# Mutating a nanobody against an HdeA/HdeB family protein

The target is an HdeA/HdeB family protein from Puniceibacterium.

Target sequence: MKFTMLTALAAFTLTASGALALGQKECDLQGGLVMQVVEARKSGADNGAAAQLVQAGLDGEAQKYGAIVPAVVDWVYTLPEAQLGTAVGDSWVEGCLKQ

Starting nanobody, numbered sequentially rather than by an antibody scheme: DVQLVESGGGLVQPGGSLRLSCAYSGSISSRYIMDWYRQAPGKERELVAGIARIPRLGADSTNYADSVKGRFTISRDSAKNTVYLQMNSLKPEDTAVYYCNAPPLSGSDDGDYWGQGTQVTVSS

Predicted starting complex, target first:
Amino acid sequence: MKFTMLTALAAFTLTASGALALGQKECDLQGGLVMQVVEARKSGADNGAAAQLVQAGLDGEAQKYGAIVPAVVDWVYTLPEAQLGTAVGDSWVEGCLKQ
Amino acid sequence: DVQLVESGGGLVQPGGSLRLSCAYSGSISSRYIMDWYRQAPGKERELVAGIARIPRLGADSTNYADSVKGRFTISRDSAKNTVYLQMNSLKPEDTAVYYCNAPPLSGSDDGDYWGQGTQVTVSS
Repeated sequence: MKFTMLTALAAFTLTASGALALGQKECDLQGGLVMQVVEARKSGADNGAAAQLVQAGLDGEAQKYGAIVPAVVDWVYTLPEAQLGTAVGDSWVEGCLKQ
Repeated sequence: DVQLVESGGGLVQPGGSLRLSCAYSGSISSRYIMDWYRQAPGKERELVAGIARIPRLGADSTNYADSVKGRFTISRDSAKNTVYLQMNSLKPEDTAVYYCNAPPLSGSDDGDYWGQGTQVTVSS
């Protein structure tokens, strides 16, 4: 949210709170949720069914990320069907690590 | 240093309302994911509601436990670094300590960040 538009070295030091980034483990948990949505869509589920399937399948460690599921479903269901593969989850993890 | 501080709990009659606040500070990036949990006496802590802000999708997203859907609303005021839980139509079974929660940060210690909790008691 705050990281991007600082143009000076001095501004760089004030925005270097690495606290904006989640760790690899946390981003991998989210990537797993994303791939569950991808698999639900590939199996023929509609948006609502996909959200329910993924929510019901959350384990204890991933449960805290359940809030992302409605937005992830909306996003995944906009993708071209030909692009539904592991790259979707990988792209999510890459973006998560940069936040 | 990371801090989450809950407030707004209290004693209320069935059917009443309360609004809980979770003020956060330090390096927590509540801009993305924050959750409310609750723990009733003798029970395990359970998720109540979560809120996610996902800038790369331009989307906000929430989820709720089935037991609170339609009665509780989670929301966020990023300008105040605060997440809220509006609780309406309260029932005795909502009695619990409510905790605010955020996921761990990159390179941080183990585990999530938790507030100290705020008591909600629903009793006639």

All structures and binding effects described here are computed, not measured.

## Arg31→Lys

The starting nanobody is our baseline. Its Arg31, in CDR1, has no steady contact with the target. Probably, Arg31→Lys leaves the binder binding far less tightly. The candidate has no reliable docked pose. Both side chains are positive, and the contacts do not explain the loss.

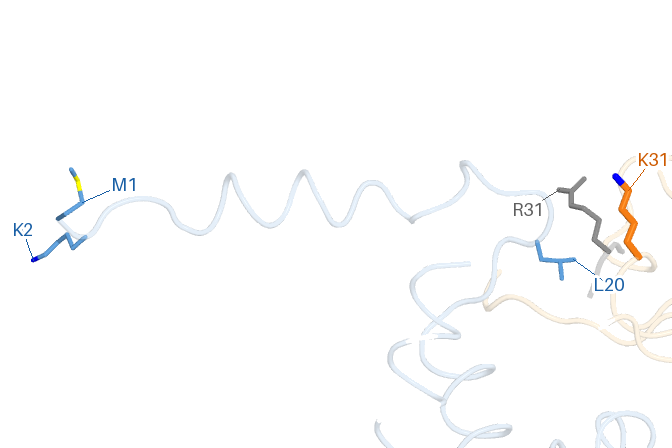
Arg31→Lys with target Met1, Lys2 and Leu20, showing the old side chain in gray, the new one in orange and the target's residues in blue. Throughout, dashed lines are the polar contacts of just the one model drawn; only those that persist from model to model count as bonds in the text.

## Ile33→Val

Binder Ile33, in CDR1, rests against Tyr65 and Ile68 in a helical part of the target. Introducing Ile33→Val lowers the predicted affinity. Valine only grazes target Lys64 and Ile68, so it seems too short to fill this hydrophobic spot. New backbone hydrogen bonds, from binder Leu105 to target Gln30 and binder Gly107 to target Cys96, do not compensate.

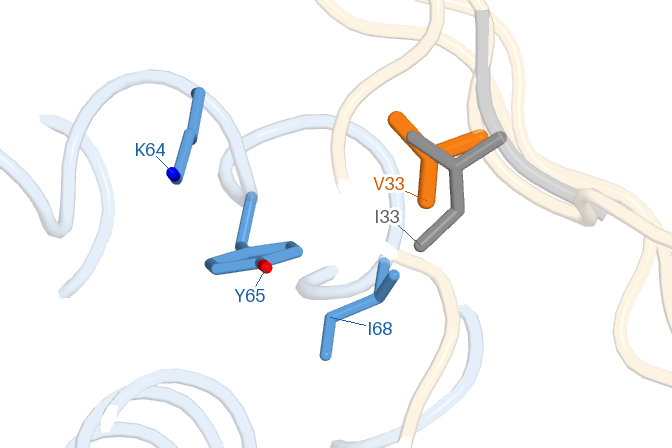
Ile33→Val with target Lys64, Tyr65 and Ile68, the old binder overlaid on the new pose.

## Arg31→Val and Pro104→Tyr

This candidate changes binder Arg31, which lacks a steady partner, and CDR3 Pro104, which lies against target Glu26. The verdict on the pair: probably a much worse binder. No dependable pose emerges. Replacing proline may loosen CDR3, but either mutation could be responsible.

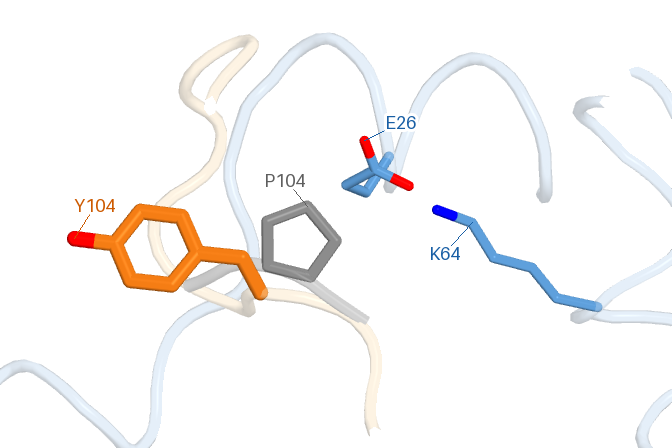
Pro104→Tyr with target Glu26 and Lys64, overlaid on the baseline pose.

## Arg56→Pro and Gly58→Asn

In CDR2, Arg56 hydrogen-bonds to the backbone of target Trp92 and leans on Trp92 and Gly95, while Gly58 has no lasting contact. These mutations probably leave the binder holding the target far less tightly. Its placement becomes uncertain. Proline cannot donate arginine's hydrogen bond, and both changes restrict the backbone, so the loop may lose its shape.

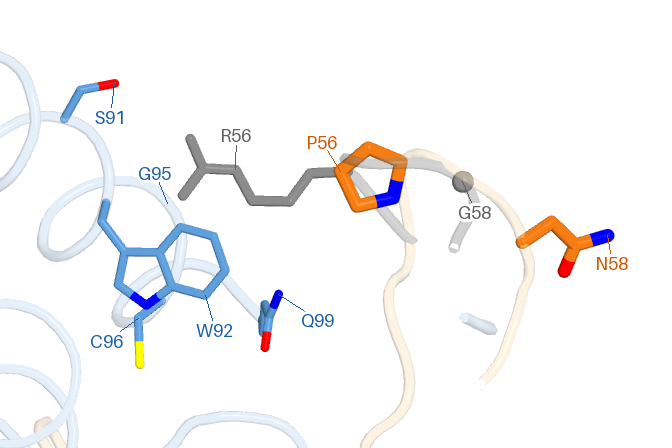
Arg56→Pro and Gly58→Asn with target Trp92, Gly95 and Cys96, overlaid on the baseline pose.

## Ser27→Asp and Leu57→Val

Binder Ser27, in CDR1, makes no steady contact, whereas CDR2 Leu57 nestles against target Ala71, Trp75 and Trp92. Introducing both mutations sharply lowers the predicted affinity. Neither new residue engages the target, and binder Tyr32 and Arg56 lose their packing on target Gln99 and Gly95, respectively. The lost tryptophan contacts are a plausible cause, though the pair cannot establish it.

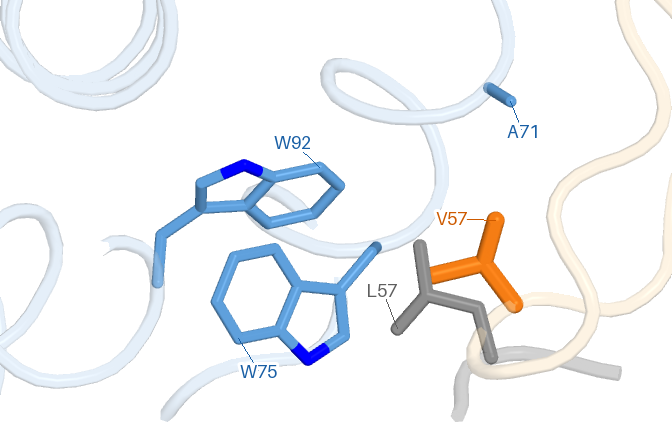
Leu57→Val with target Ala71, Trp75 and Trp92.

## Ser27→Pro

Here binder Ser27, with no steady target partner, changes alone. The assessment: probably a neutral change, and the baseline stays. Proline also makes no lasting contact, which may be why it is tolerated. Binder Tyr32 leaves target Gln99 as binder Ser106 meets it, and the backbone of binder Leu105 hydrogen-bonds to target Gln30.

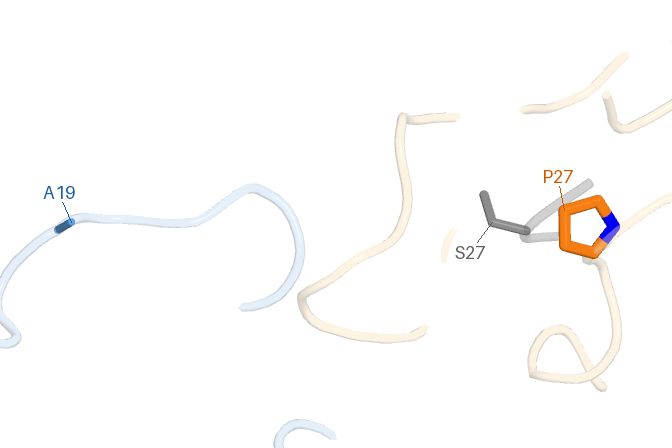
Ser27→Pro with target Ala19.

## Asp35→Glu and Asp112→Glu

Binder Asp35, in CDR1, brushes target Lys64, and CDR3 Asp112 forms a salt bridge with that lysine. Probably, lengthening both to glutamate leaves the binder binding much less tightly. No trustworthy pose is found. The charges are unchanged, which suggests that reach matters at one or both positions.

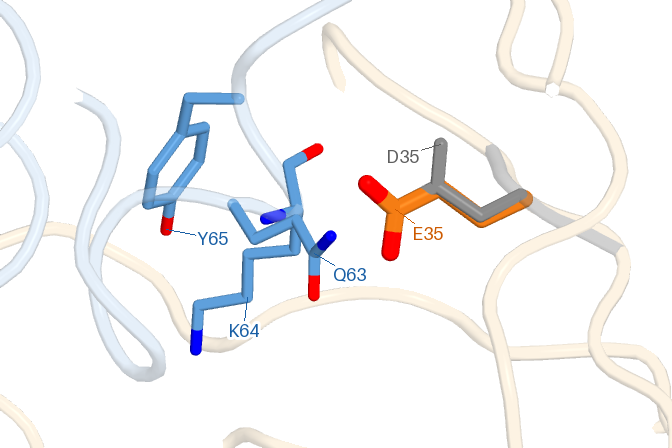
Asp35→Glu with target Gln63, Lys64 and Tyr65, overlaid on the baseline pose.

## Tyr32→Ala

Binder Tyr32, in CDR1, lies against Gln99, the target's C-terminal residue. Introducing Tyr32→Ala reduces the computed affinity. Alanine has no steady contact. Since Ser27→Pro loses the same Tyr32 contact without apparent cost, the ring may also help by supporting its own loop.

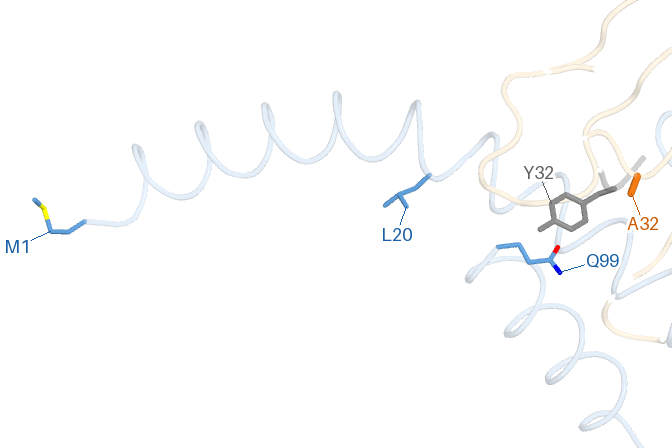
Tyr32→Ala with target Met1, Leu20 and Gln99.

## Leu57→Val

This candidate changes only binder Leu57, the CDR2 residue that meets target Ala71, Trp75 and Trp92. The result: probably a far worse binder. Valine retains Ala71 but reaches neither tryptophan, while binder Ser106 replaces Tyr32 against target Gln99. This mutation alone is thus enough for a large predicted loss, likely because leucine's extra length covers the aromatic surface.

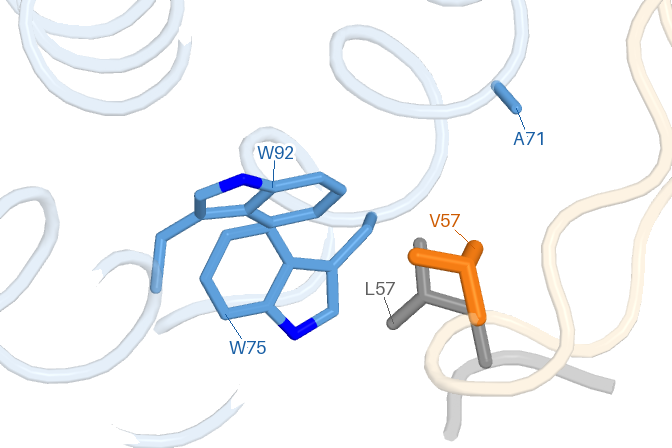
Leu57→Val on its own, with target Ala71, Trp75 and Trp92.

## Ala59→Phe

Binder Ala59, in CDR2, makes only glancing contact with target Ala71. Ala59→Phe probably leaves the binder gripping the target far less tightly. The complex has no reliable arrangement. A phenyl ring may be too bulky here, so a light contact need not mean room to spare.

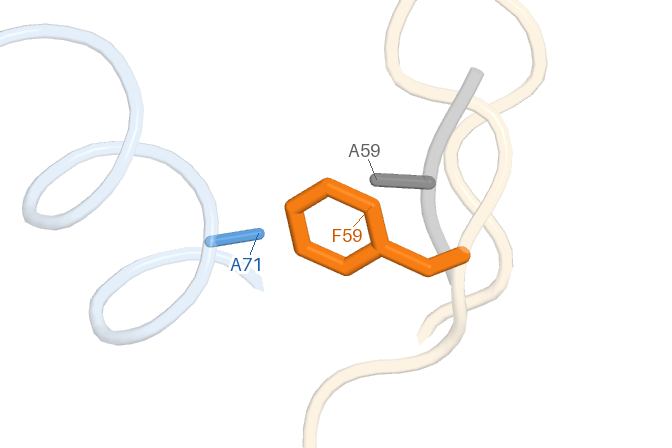
Ala59→Phe with target Ala71.

## Arg31→Gly

Binder Arg31, without a steady target contact, now loses its whole side chain. Introducing Arg31→Gly greatly lowers the predicted affinity. Glycine has no partner either, and the pose moves: binder Tyr32 meets target Leu22, and binder Arg56 leaves target Gly95. Every replacement of Arg31 so far fares badly, so arginine may help shape CDR1, although the contacts do not show this.

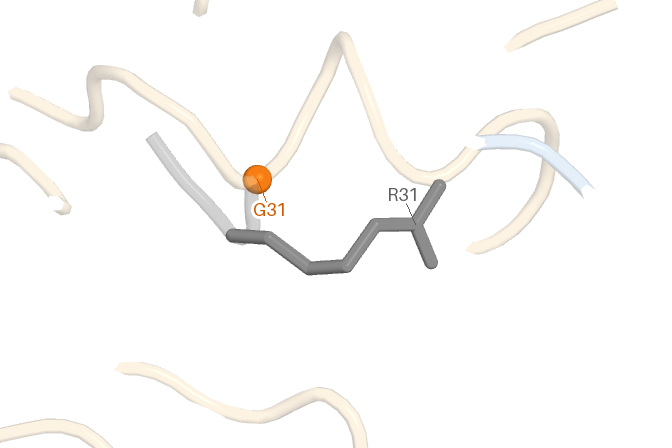
Arg31→Gly, with the old binder overlaid on the new pose and no target residue near enough to draw.

## Gly50→Glu

Binder Gly50, at the base of CDR2, just touches target Ala67. The call on Gly50→Glu: probably a much worse binder. The candidate finds no convincing pose. Glutamate likely forces both bulk and charge into a tight space against the target helix.

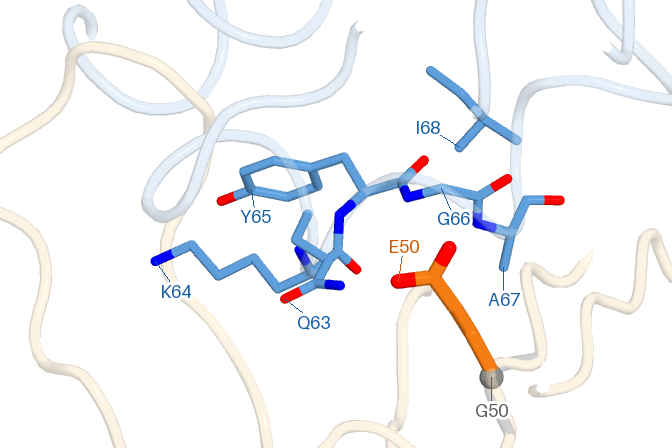
Gly50→Glu with target Gln63 through Ile68, overlaid on the baseline pose.

## Ile33→Phe and Pro104→His

Binder Ile33 contacts target Tyr65 and Ile68, and binder Pro104 contacts target Glu26. Probably, these two mutations leave the binder binding far less tightly. No pose can be trusted. Phenylalanine may overfill the spot that valine underfills, but the loss of proline could equally be the cause.

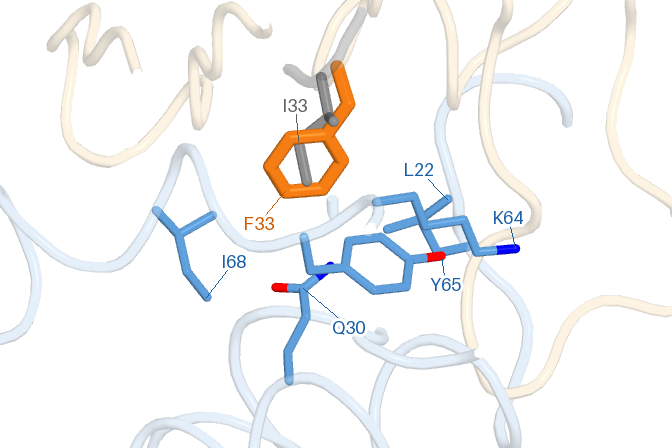
Ile33→Phe with target Lys64, Tyr65 and Ile68, overlaid on the baseline pose.

## Tyr32→Asn and Ala52→Val

Binder Tyr32 touches target Gln99, while Ala52, in CDR2, sits against target Ala67 and Ile68. Introducing the pair steeply reduces the expected affinity. The docking becomes unreliable. Valine may crowd the helix, but removing the tyrosine ring is already unfavorable on its own, so the blame cannot be assigned.

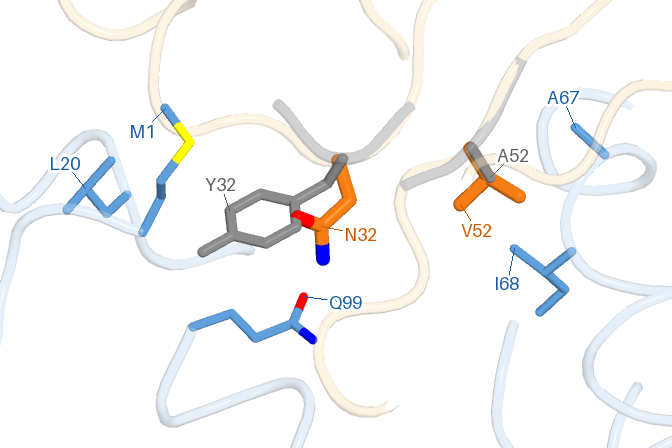
Tyr32→Asn and Ala52→Val with target Ala67, Ile68 and Gln99, overlaid on the baseline pose.

## Asp112→Gln

Binder Asp112 pairs with the positive charge of target Lys64. The reading for Asp112→Gln: probably a far worse binder. Glutamine makes no lasting contact, and the nanobody shifts on the target. The salt bridge appears to anchor the pose, and a longer, neutral amide does not replace it.

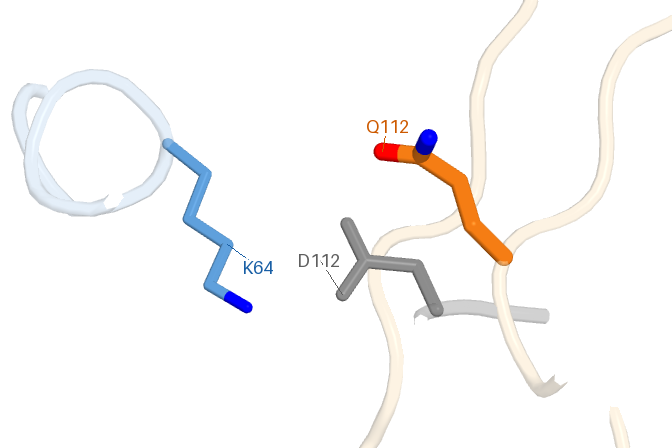
Asp112→Gln with target Lys64.

## Pro103→Ala and Ser106→Gly

In CDR3, Pro103 lies against target Lys64 and Tyr65, and Ser106 grazes target Gly23. Together, the mutations probably leave the binder binding more tightly, and this candidate becomes the baseline.

Ala103 keeps only the Lys64 contact, while Gly106 lightly touches target Glu26, Cys27, Gln30, Cys96 and Gln99. The backbone of binder Leu105 hydrogen-bonds to target Gln30, and that of binder Gly107 to the backbone of target Cys96. Against this, binder Tyr32 leaves target Gln99, binder Ala52 leaves target Ile68, and binder Asp112 comes near the like charge of target Glu26. A more flexible CDR3 may settle closer to the target, but neither mutation can be credited alone.

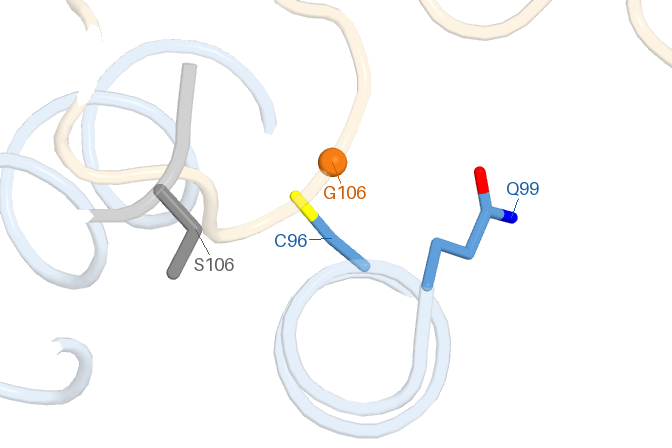
Ser106→Gly with target Cys96 and Gln99, the old binder overlaid on the new pose.

## Leu105→Pro

In the new baseline, CDR3 Leu105 hydrogen-bonds through its backbone to target Gln30. Introducing Leu105→Pro drastically lowers the predicted affinity. No dependable pose remains. Proline lacks a backbone NH and stiffens the chain, so it may disrupt the loop's fit as well as removing leucine's side chain.

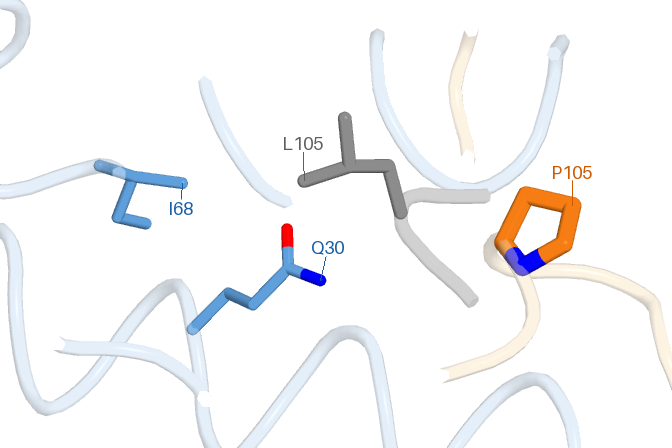
Leu105→Pro with target Gln30 and Ile68.

## Ile33→Glu and Leu57→Tyr

Binder Ile33 sits on target Tyr65 and Ile68, and binder Leu57 now contacts target Ala71, Val72, Trp75 and Trp92. The judgment on this pair: probably a much worse binder. The model cannot place it with confidence. Burying a charge at position 33 is likely costly, and tyrosine may be too large at 57. Either could suffice.

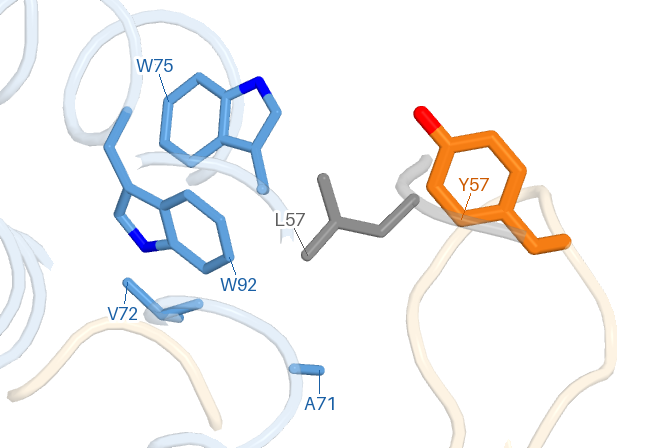
Leu57→Tyr with target Ala71, Val72, Trp75 and Trp92, overlaid on the baseline pose.

## Ala103→Val

Binder Ala103, in CDR3, rests on target Lys64. Probably, Ala103→Val leaves the binder binding more tightly, and it is carried forward.

Valine contacts both Lys64 and Tyr65 of the target. Binder Leu105 also reaches Tyr65, binder Ala52 regains target Ile68, and binder Ser30 hydrogen-bonds to target Gln99. Meanwhile, binder Arg56 loses its hold on target Trp92, and Leu105 its hydrogen bond to target Gln30. Valine plausibly restores the packing that proline supplied without proline's backbone constraint, and better hydrophobic coverage may outweigh the lost bonds.

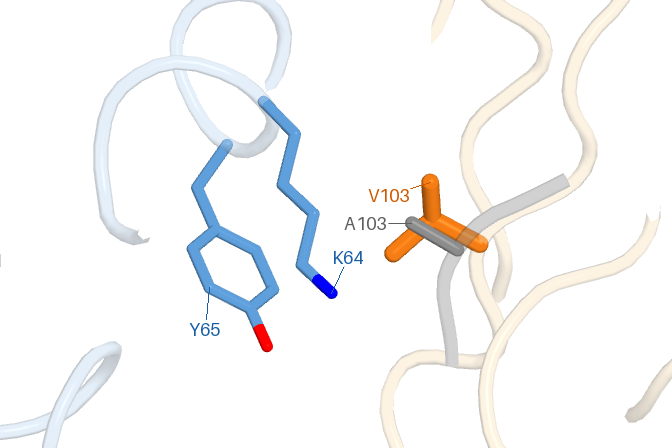
Ala103→Val with target Lys64 and Tyr65.

## The resulting design

The best design carries Pro103→Val and Ser106→Gly relative to the start. It is predicted to bind better than the starting nanobody, with a confidently modelled interface.

Final sequence: DVQLVESGGGLVQPGGSLRLSCAYSGSISSRYIMDWYRQAPGKERELVAGIARIPRLGADSTNYADSVKGRFTISRDSAKNTVYLQMNSLKPEDTAVYYCNAVPLGGSDDGDYWGQGTQVTVSS

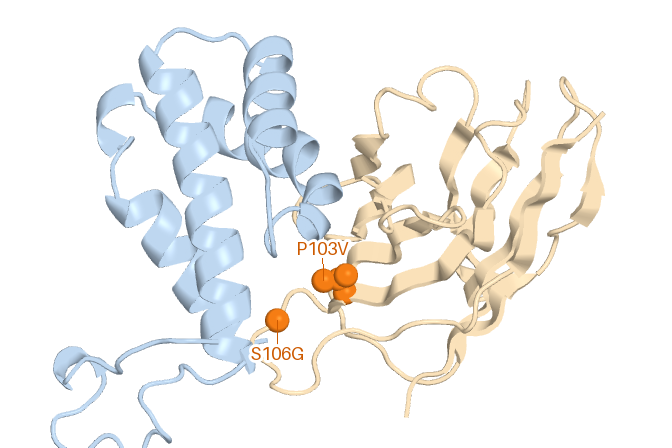
The whole final complex, with the target in pale blue, the binder in pale orange and the side chains that differ from the start as orange spheres.

## What this target wants from a binder

The predictions favor closely fitted aliphatic side chains on the target's helical surface. Binder Ile33, Ala52, Ile54, Val103 and Leu105 together cover target Tyr65, Ala67 and Ile68, and binder Leu57 reaches target Trp75 and Trp92. Length matters: valine appears too short at 33 and 57, yet improves on alanine at 103.

Around this core, the predictions favor a negative charge at binder position 112, supplied by aspartate, to pair with target Lys64. In CDR3, Gly106 accompanies a close approach in which binder Gly107 hydrogen-bonds to target Cys96 and binder Asp109 to the backbone of target Leu22 and Gly23. Framework residues also take part, though none is tested by mutation: Ser61 and Asn63 hydrogen-bond to the target backbone around Ala67 and Ala71, and Leu47 lies against target Gln63. Binder Arg31, which ends up against target Gln99, is best kept, as is Tyr32.

The predictions disfavor a large or charged residue at binder position 50, a bulky ring at 59, proline at 105 and loss of the charge at 112. Replacing Pro104, or putting aromatic or charged residues into the hydrophobic core, also looks risky, though that evidence comes only from paired mutations.